Designing a helical binder against a heavy-metal-associated domain

A leucine sits in a loop beside a sheet rich in arginine, offering a nonpolar foothold on a largely basic surface. This site belongs to the target, a heavy-metal-associated domain-containing protein from Pseudomonadota, and a 73-residue minibinder faces it with two helices. All structures and binding changes described here come from computation, and none has been checked by measurement.

Target sequence: MDGFEHVRAVATCVRVVHHLRGRIRLKLAETGPELPRPSETQVRHLHRVIEAAEGVRSIRLNLLARSCTVEYDPAVIPMDAWTDFLAGTGSEAAGILEDILRAKYREIVHAQLR

Starting binder: QKSFEGKSEEIIWDYYEQFQDMKDQLKRLLKENEVEMPLKIEFDEDNPEGSFREMQRLYLEVLRRIRRKRRKR

Predicted complex (target, then binder):
Amino acid sequence: MDGFEHVRAVATCVRVVHHLRGRIRLKLAETGPELPRPSETQVRHLHRVIEAAEGVRSIRLNLLARSCTVEYDPAVIPMDAWTDFLAGTGSEAAGILEDILRAKYREIVHAQLR
Amino acid sequence: QKSFEGKSEEIIWDYYEQFQDMKDQLKRLLKENEVEMPLKIEFDEDNPEGSFREMQRLYLEVLRRIRRKRRKR
Repeated sequence: MDGFEHVRAVATCVRVVHHLRGRIRLKLAETGPELPRPSETQVRHLHRVIEAAEGVRSIRLNLLARSCTVEYDPAVIPMDAWTDFLAGTGSEAAGILEDILRAKYREIVHAQLR
Repeated sequence: QKSFEGKSEEIIWDYYEQFQDMKDQLKRLLKENEVEMPLKIEFDEDNPEGSFREMQRLYLEVLRRIRRKRRKR
């Protein structure tokens, strides 16, 4: 229905490589015979969603390492939200992050239809 | 005493880790493509973000040199 399942699919390819309260680095998994391979367009779209999301202060790409560093407000996005969301755990923290990402995703898609 | 320094230090270490990984990957890329280019770049603890950006710029330059070499062949 909406394209947010796309975000969920990309999340299965992502792992946490560094995490402080308010700063997380996420990396695309390099290997796996059946891992999804998001296109460059899909990655850029996800980048726009995260960058514009409530509670996200900045996002910095490392193209050579296929990773990004996100600085965020832990009062808005709980620290545990990231790991729980990526793992598919249905925690309250993961729900907060998912709601934020869905809201911004819909906003961006809506603007593009105009 | 160390609580505030610990967070700042961990951010610097994360940038340093990225810097070293990128440097190693560039060395391999240059060797594999037989491109000679000195990588005289050092991590600056007082400007870790700037060190990271300089390494990214170097990567783009390496790609340009590889592309030129392939056209000469």

The loop leucine is target L64, and another, L20, lies on a strand near target R23 and R25. Each mutant is compared with the parent sequence, meaning the best design so far.

The first mutant changes Q to Y at position 18, M to Q at 22 and Q to W at 25, all in helix 1. Binder Q18 touches target R25 and hydrogen-bonds to N62, binder M22 meets N62 and L64, and binder Q25 meets L64. Through these replacements, predicted affinity falls. No reliable binding arrangement emerges, and the three effects cannot be separated.

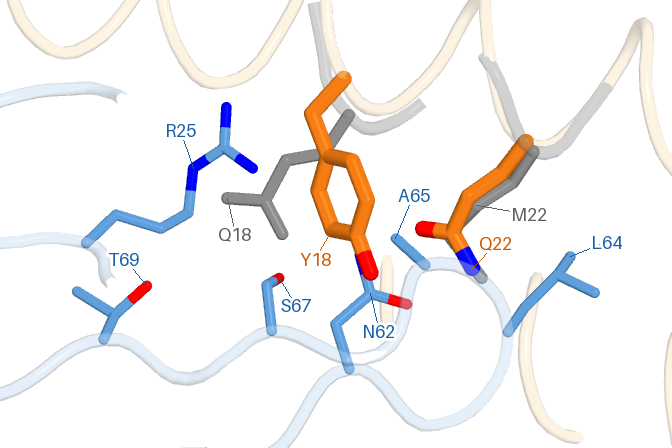
Binder Q18Y and M22Q near target R25, N62 and L64, with old side chains gray, new ones orange and target residues blue. Here and below, any dashes link polar atoms that lie close in one sampled model; the text counts only contacts that most of the models share.

Binder E10, in helix 1, rests against target L20. As long as it carries E to S at position 10, the binder is expected to underperform the parent sequence. Its placement becomes uncertain, perhaps because serine has neither the reach nor the charge of glutamate.

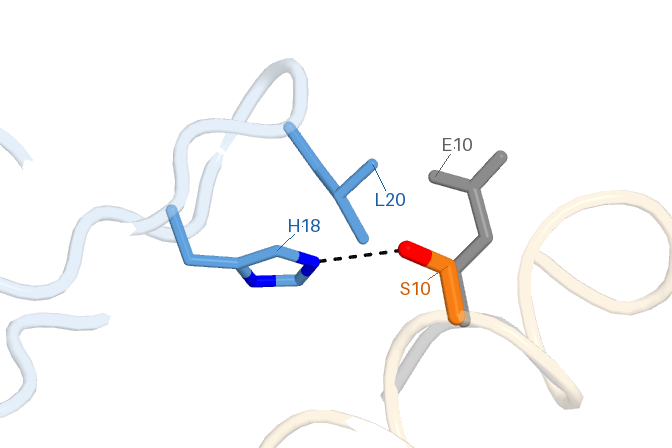
Binder E10S beside target H18 and L20.

The same contact with target L20 can be probed with E to V at position 10. Once this replacement is made, the modelled interaction is undermined. No dependable complex results, suggesting that a nonpolar side chain is not enough, even beside a leucine.

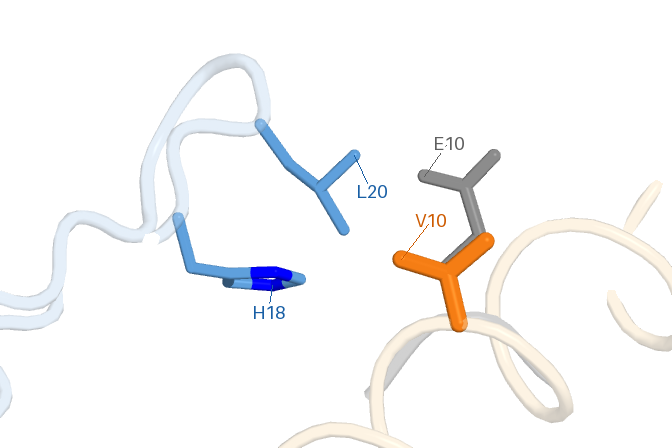
Binder E10V with target H18 and L20.

Another mutant combines Y to R at position 15, E to D at 49 and F to Y at 52. All three original residues engage target R60: Y15 by a hydrogen bond, E49 by a salt bridge, and F52 by lying against it and N62. The predicted outcome is a loss of binding, with the geometry left unresolved. An arginine introduced near R60 may be repelled, though no replacement is isolated.

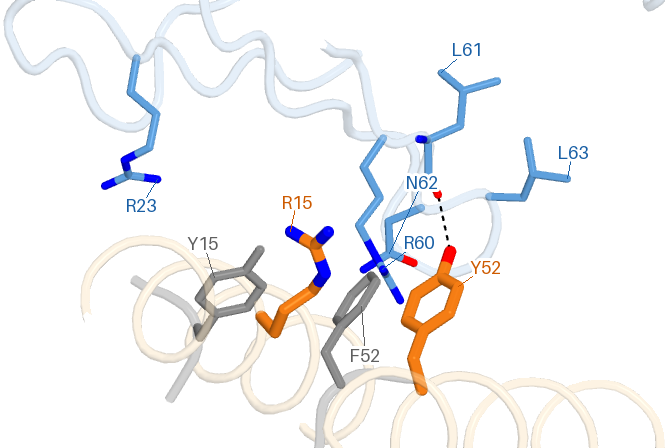
Binder F52Y and Y15R around target R23, R60 and N62.

Binder D14 forms salt bridges with target R23 and R25 and touches H18. Here D to S at position 14 joins Q to M at 18 and Q to E at 25, which alter the residues facing target N62 and L64. With this set, computed affinity drops. The binder finds no convincing position, plausibly because it gives up both a charged anchor and a hydrogen-bonding amide.

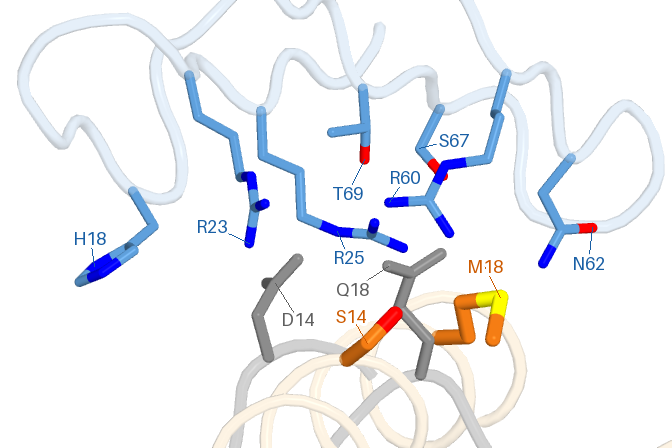
Binder D14S and Q18M near target R23, R25 and N62.

In helix 2, F to K at position 52 replaces the ring lying against target R60 and N62. While lysine is present, the binder is predicted to trail the parent sequence. Its contacts cannot be assigned, but trading a flat ring for a positive charge beside arginine is a likely cost.

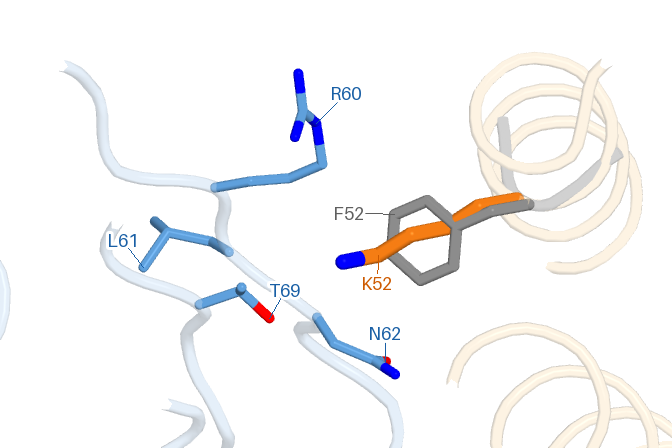
Binder F52K facing target R60 and N62.

The replacement E to M at position 10 puts a long, uncharged side chain where glutamate meets target L20. Once it is made, the predicted interaction weakens. The complex is poorly defined, so length alone apparently cannot stand in for glutamate.

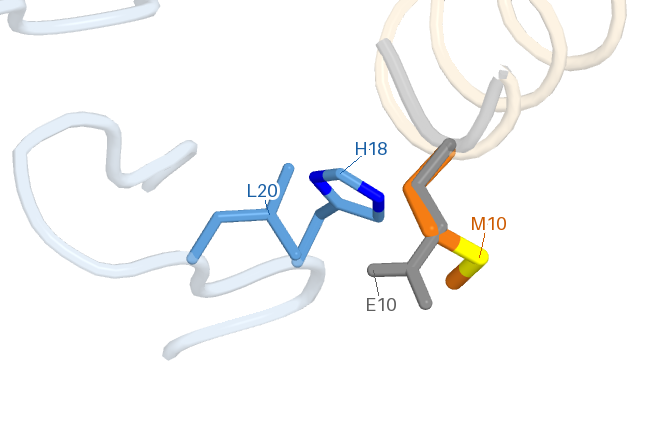
Binder E10M alongside target H18 and L20.

The next mutant has K to I at position 7, R to N at 53 and Y to R at 59. Binder K7 has no steady target contact, R53 lies near the like charge of target R60, and Y59 touches target L64. The computed result is weaker binding, without a trustworthy structure. Losing the ring beside L64 may outweigh any relief of repulsion.

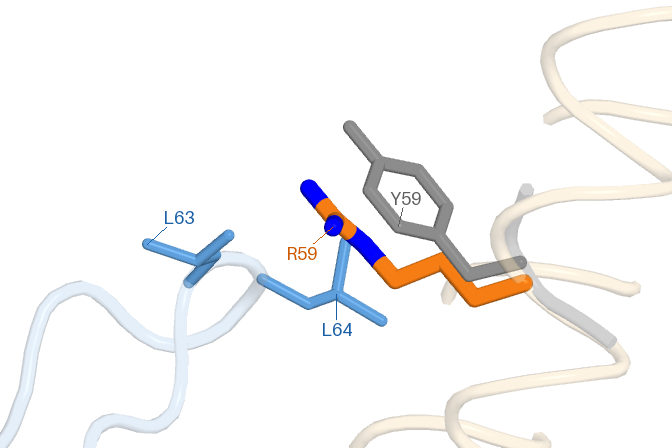
Binder Y59R near target L63 and L64.

On its own, D to S at position 14 removes the carboxylate paired with target R23 and R25. This replacement lowers predicted affinity. The binder no longer settles clearly on the site, which supports an anchoring role for those salt bridges.

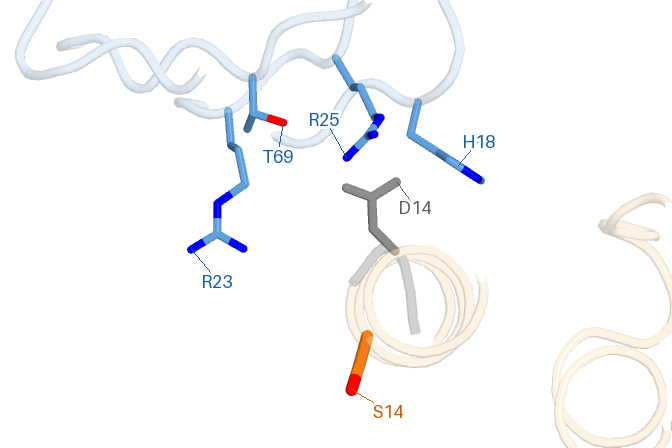
Binder D14S opposite target H18, R23 and R25.

Binder M22 lies against target N62 and L64. As long as M to I at position 22 is included, the binder is expected to lag behind the parent sequence. No clear fit is found; branched isoleucine may be unable to follow the surface as flexible methionine does.

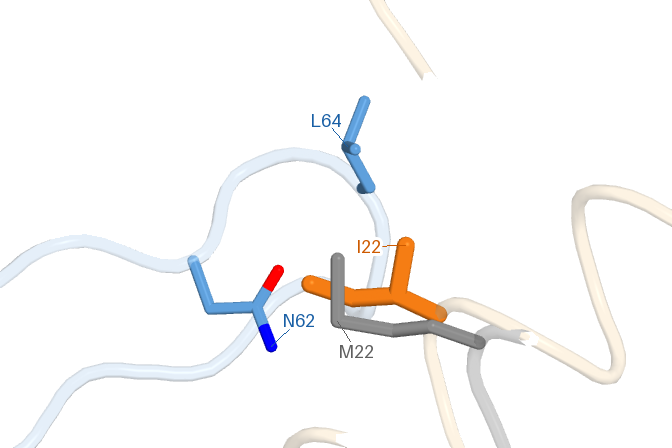
Binder M22I beside target N62 and L64.

A further mutant carries E to A at position 10, D to E at 14 and D to G at 21. The original residues respectively touch target L20, pair with R23 and R25, and graze A65. Once these replacements are made, modelled binding suffers and the docking is uncertain. Keeping a charge at 14 does not protect this combination, in which glycine may also loosen the helix.

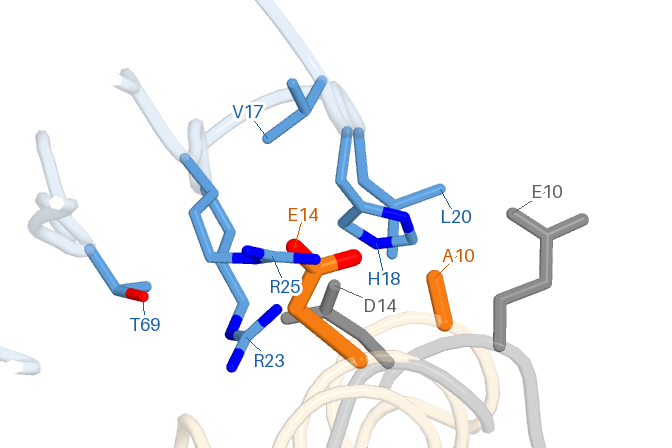
Binder D14E and E10A near target L20, R23 and R25.

The replacement Q to I at position 18 removes the amide that hydrogen-bonds to target N62 beside R25. Its predicted outcome is a loss of binding. New contacts cannot be established, but isoleucine offers these polar neighbours no hydrogen-bonding partner.

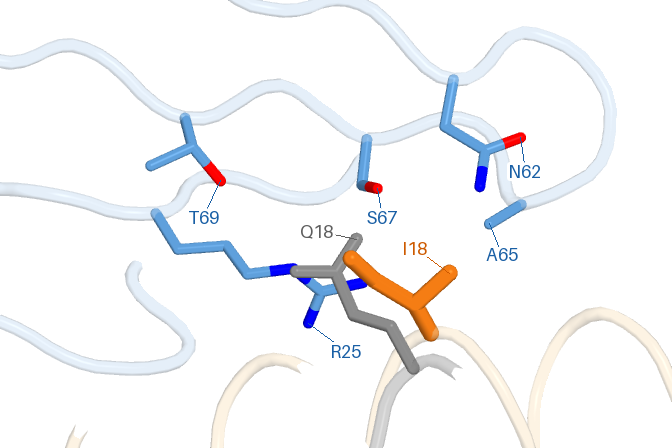
Binder Q18I with target R25 and N62.

With E to T at position 10, a small, branched, polar residue takes over from the glutamate against target L20. Through this replacement, computed affinity declines, and the binder's position is doubtful. Every substitute tried here lacks negative charge, which may matter near so basic a surface.

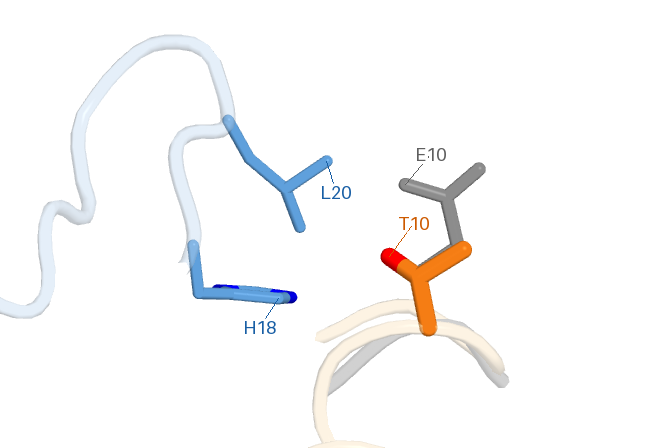
Binder E10T next to target H18 and L20.

Changing Q to N at position 18 keeps the amide that meets target N62 but shortens its tether. So long as asparagine is there, the binder is predicted to fall short of the parent sequence. No reliable complex forms in the model, suggesting that the polar group needs the full reach of glutamine.

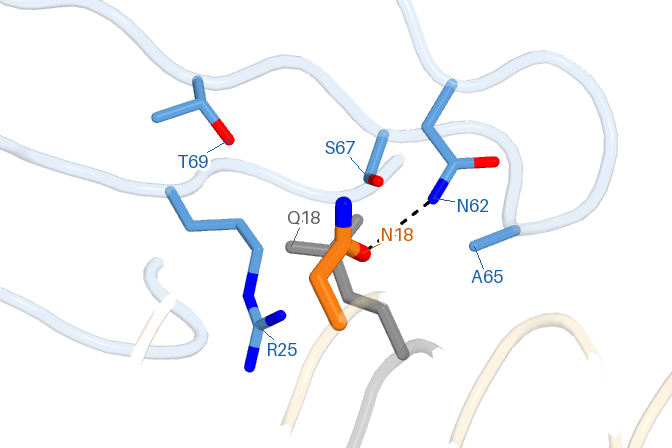
Binder Q18N near target R25 and N62.

Binder D46 sits in the loop between the helices and has no steady target contact. Once D to N at position 46 is made, the predicted interaction is strengthened. N46 makes no steady contact either, so the contacts do not explain the gain. This mutant becomes the parent sequence.

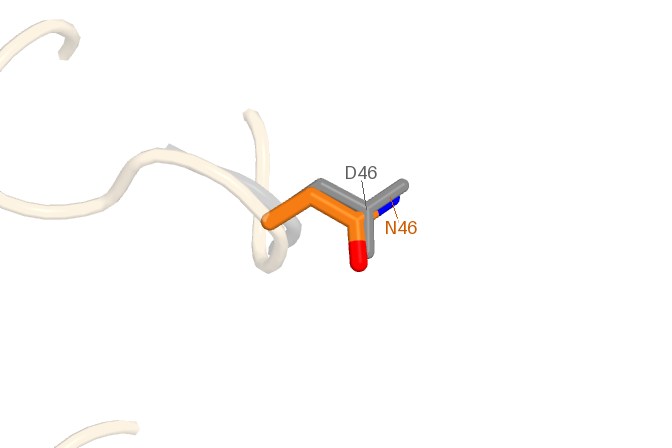
Binder D46N, with no target residue close enough to be drawn.

In this background, binder D14 pairs with target R23 and R25, binder D21 pairs with K27 and touches A65, and binder Q25 meets L64. A mutant changes D to Q at position 14, D to N at 21 and Q to D at 25. The predicted outcome is a large loss of binding, with no credible arrangement. Neutralizing both aspartates while placing a charge beside leucine probably mismatches the surface, though the individual costs are unknown.

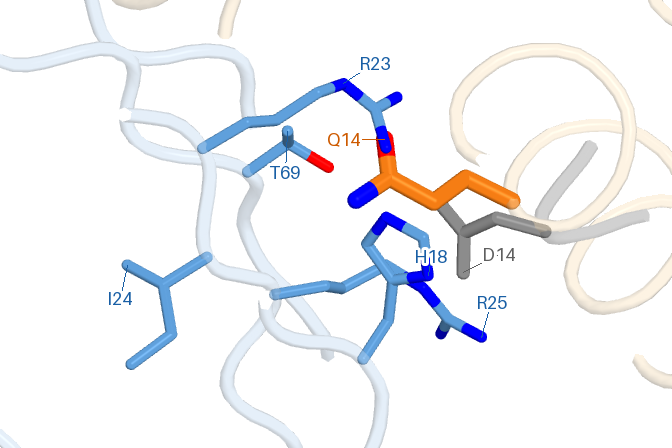
Binder D14Q facing target H18, R23 and R25.

Binder L26, in helix 1, nestles against target L64. It is through L to Y at position 26 that the binder is next modified, and its predicted affinity falls steeply. The complex is unresolved; the bulkier, hydroxyl-bearing ring may not fit where the two leucines meet.

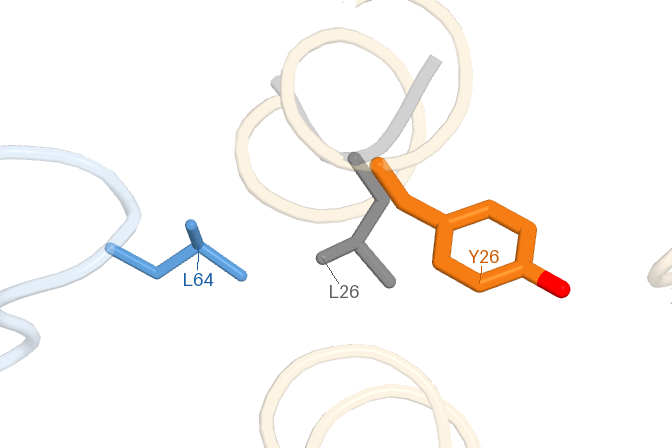
Binder L26Y beside target L64.

Binder K7, early in helix 1, has no lasting contact with the target. As long as K to R at position 7 is included, the binder is expected to outbind the parent sequence. The arginine lies against target L20 and hydrogen-bonds to the backbone of R21, while binder E49 regains a salt bridge with target R60. Its longer reach and broad guanidinium group probably allow the backbone contact. This replacement is carried forward.

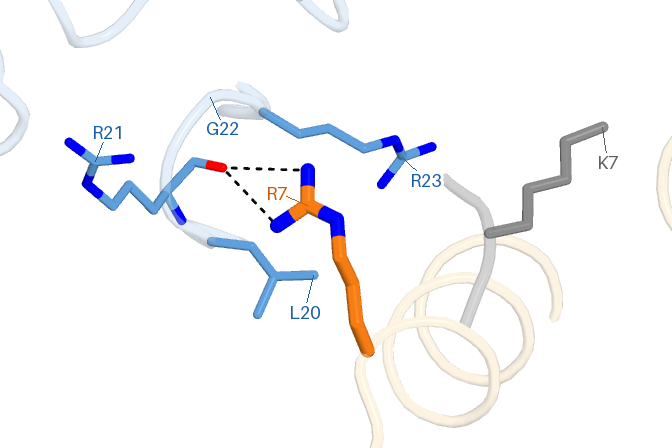
Binder K7R near target L20, R21, G22 and R23.

Another mutant combines F to P at position 4, Q to E at 18 and D to E at 21. Binder F4 has no steady target contact, Q18 meets target R25 and N62, and D21 pairs with K27 and touches A65. Once these replacements are made, modelled binding improves, and all three are kept.

Binder E18 retains the hydrogen bond to target N62 and adds a salt bridge with R60, while E21 pairs with both R25 and K27. P4 has no steady contact. Elsewhere, binder K2 reaches target L20 and M22 reaches A65, but Y15 and E49 lose their hydrogen bond and salt bridge to R60. The glutamates plausibly suit the basic sheet, although no single replacement can be credited.

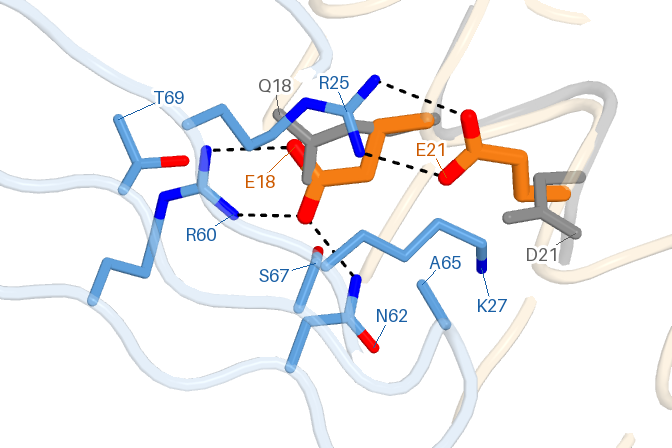
Binder Q18E and D21E among target R25, K27, R60 and N62.

This mutant is the best design overall, carrying F4P, K7R, Q18E, D21E and D46N. It is predicted to bind far better than the starting binder, and its interface is modelled with confidence.

Final binder: QKSPEGRSEEIIWDYYEEFQEMKDQLKRLLKENEVEMPLKIEFDENNPEGSFREMQRLYLEVLRRIRRKRRKR

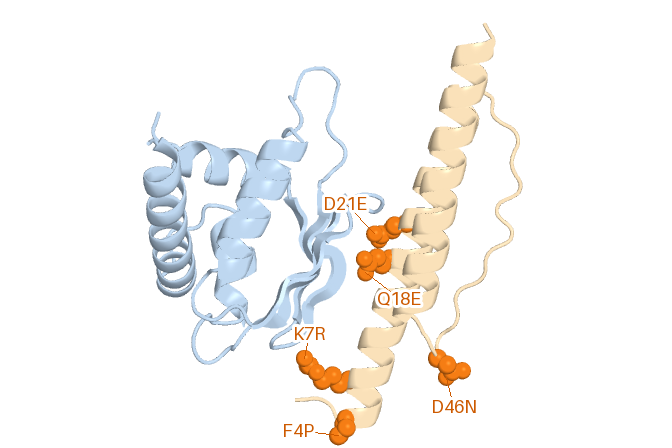
The whole final complex, with the target pale blue, the binder pale orange and side chains that differ from the start as orange spheres.

The predictions favor a row of carboxylates along helix 1, facing the target's basic strands. Binder D14 pairs with target R23 and R25, E18 with R60, and E21 with R25 and K27. Position 18 appears to need a polar side chain long enough to reach target N62. Around target L20, the preferred binder residues are arginine at 7 and glutamate at 10, accompanied by I11.

Target L64 is best served, in these models, by binder M22, Q25, L26 and Y59, with F52 lying against target R60 nearby. Asparagine at 46 is also favored, for reasons the contacts leave open. The predictions argue against removing the charge at binder position 10 or 14, shortening the side chain at 18 or making it nonpolar, branching at 22, tyrosine at 26 and lysine at 52.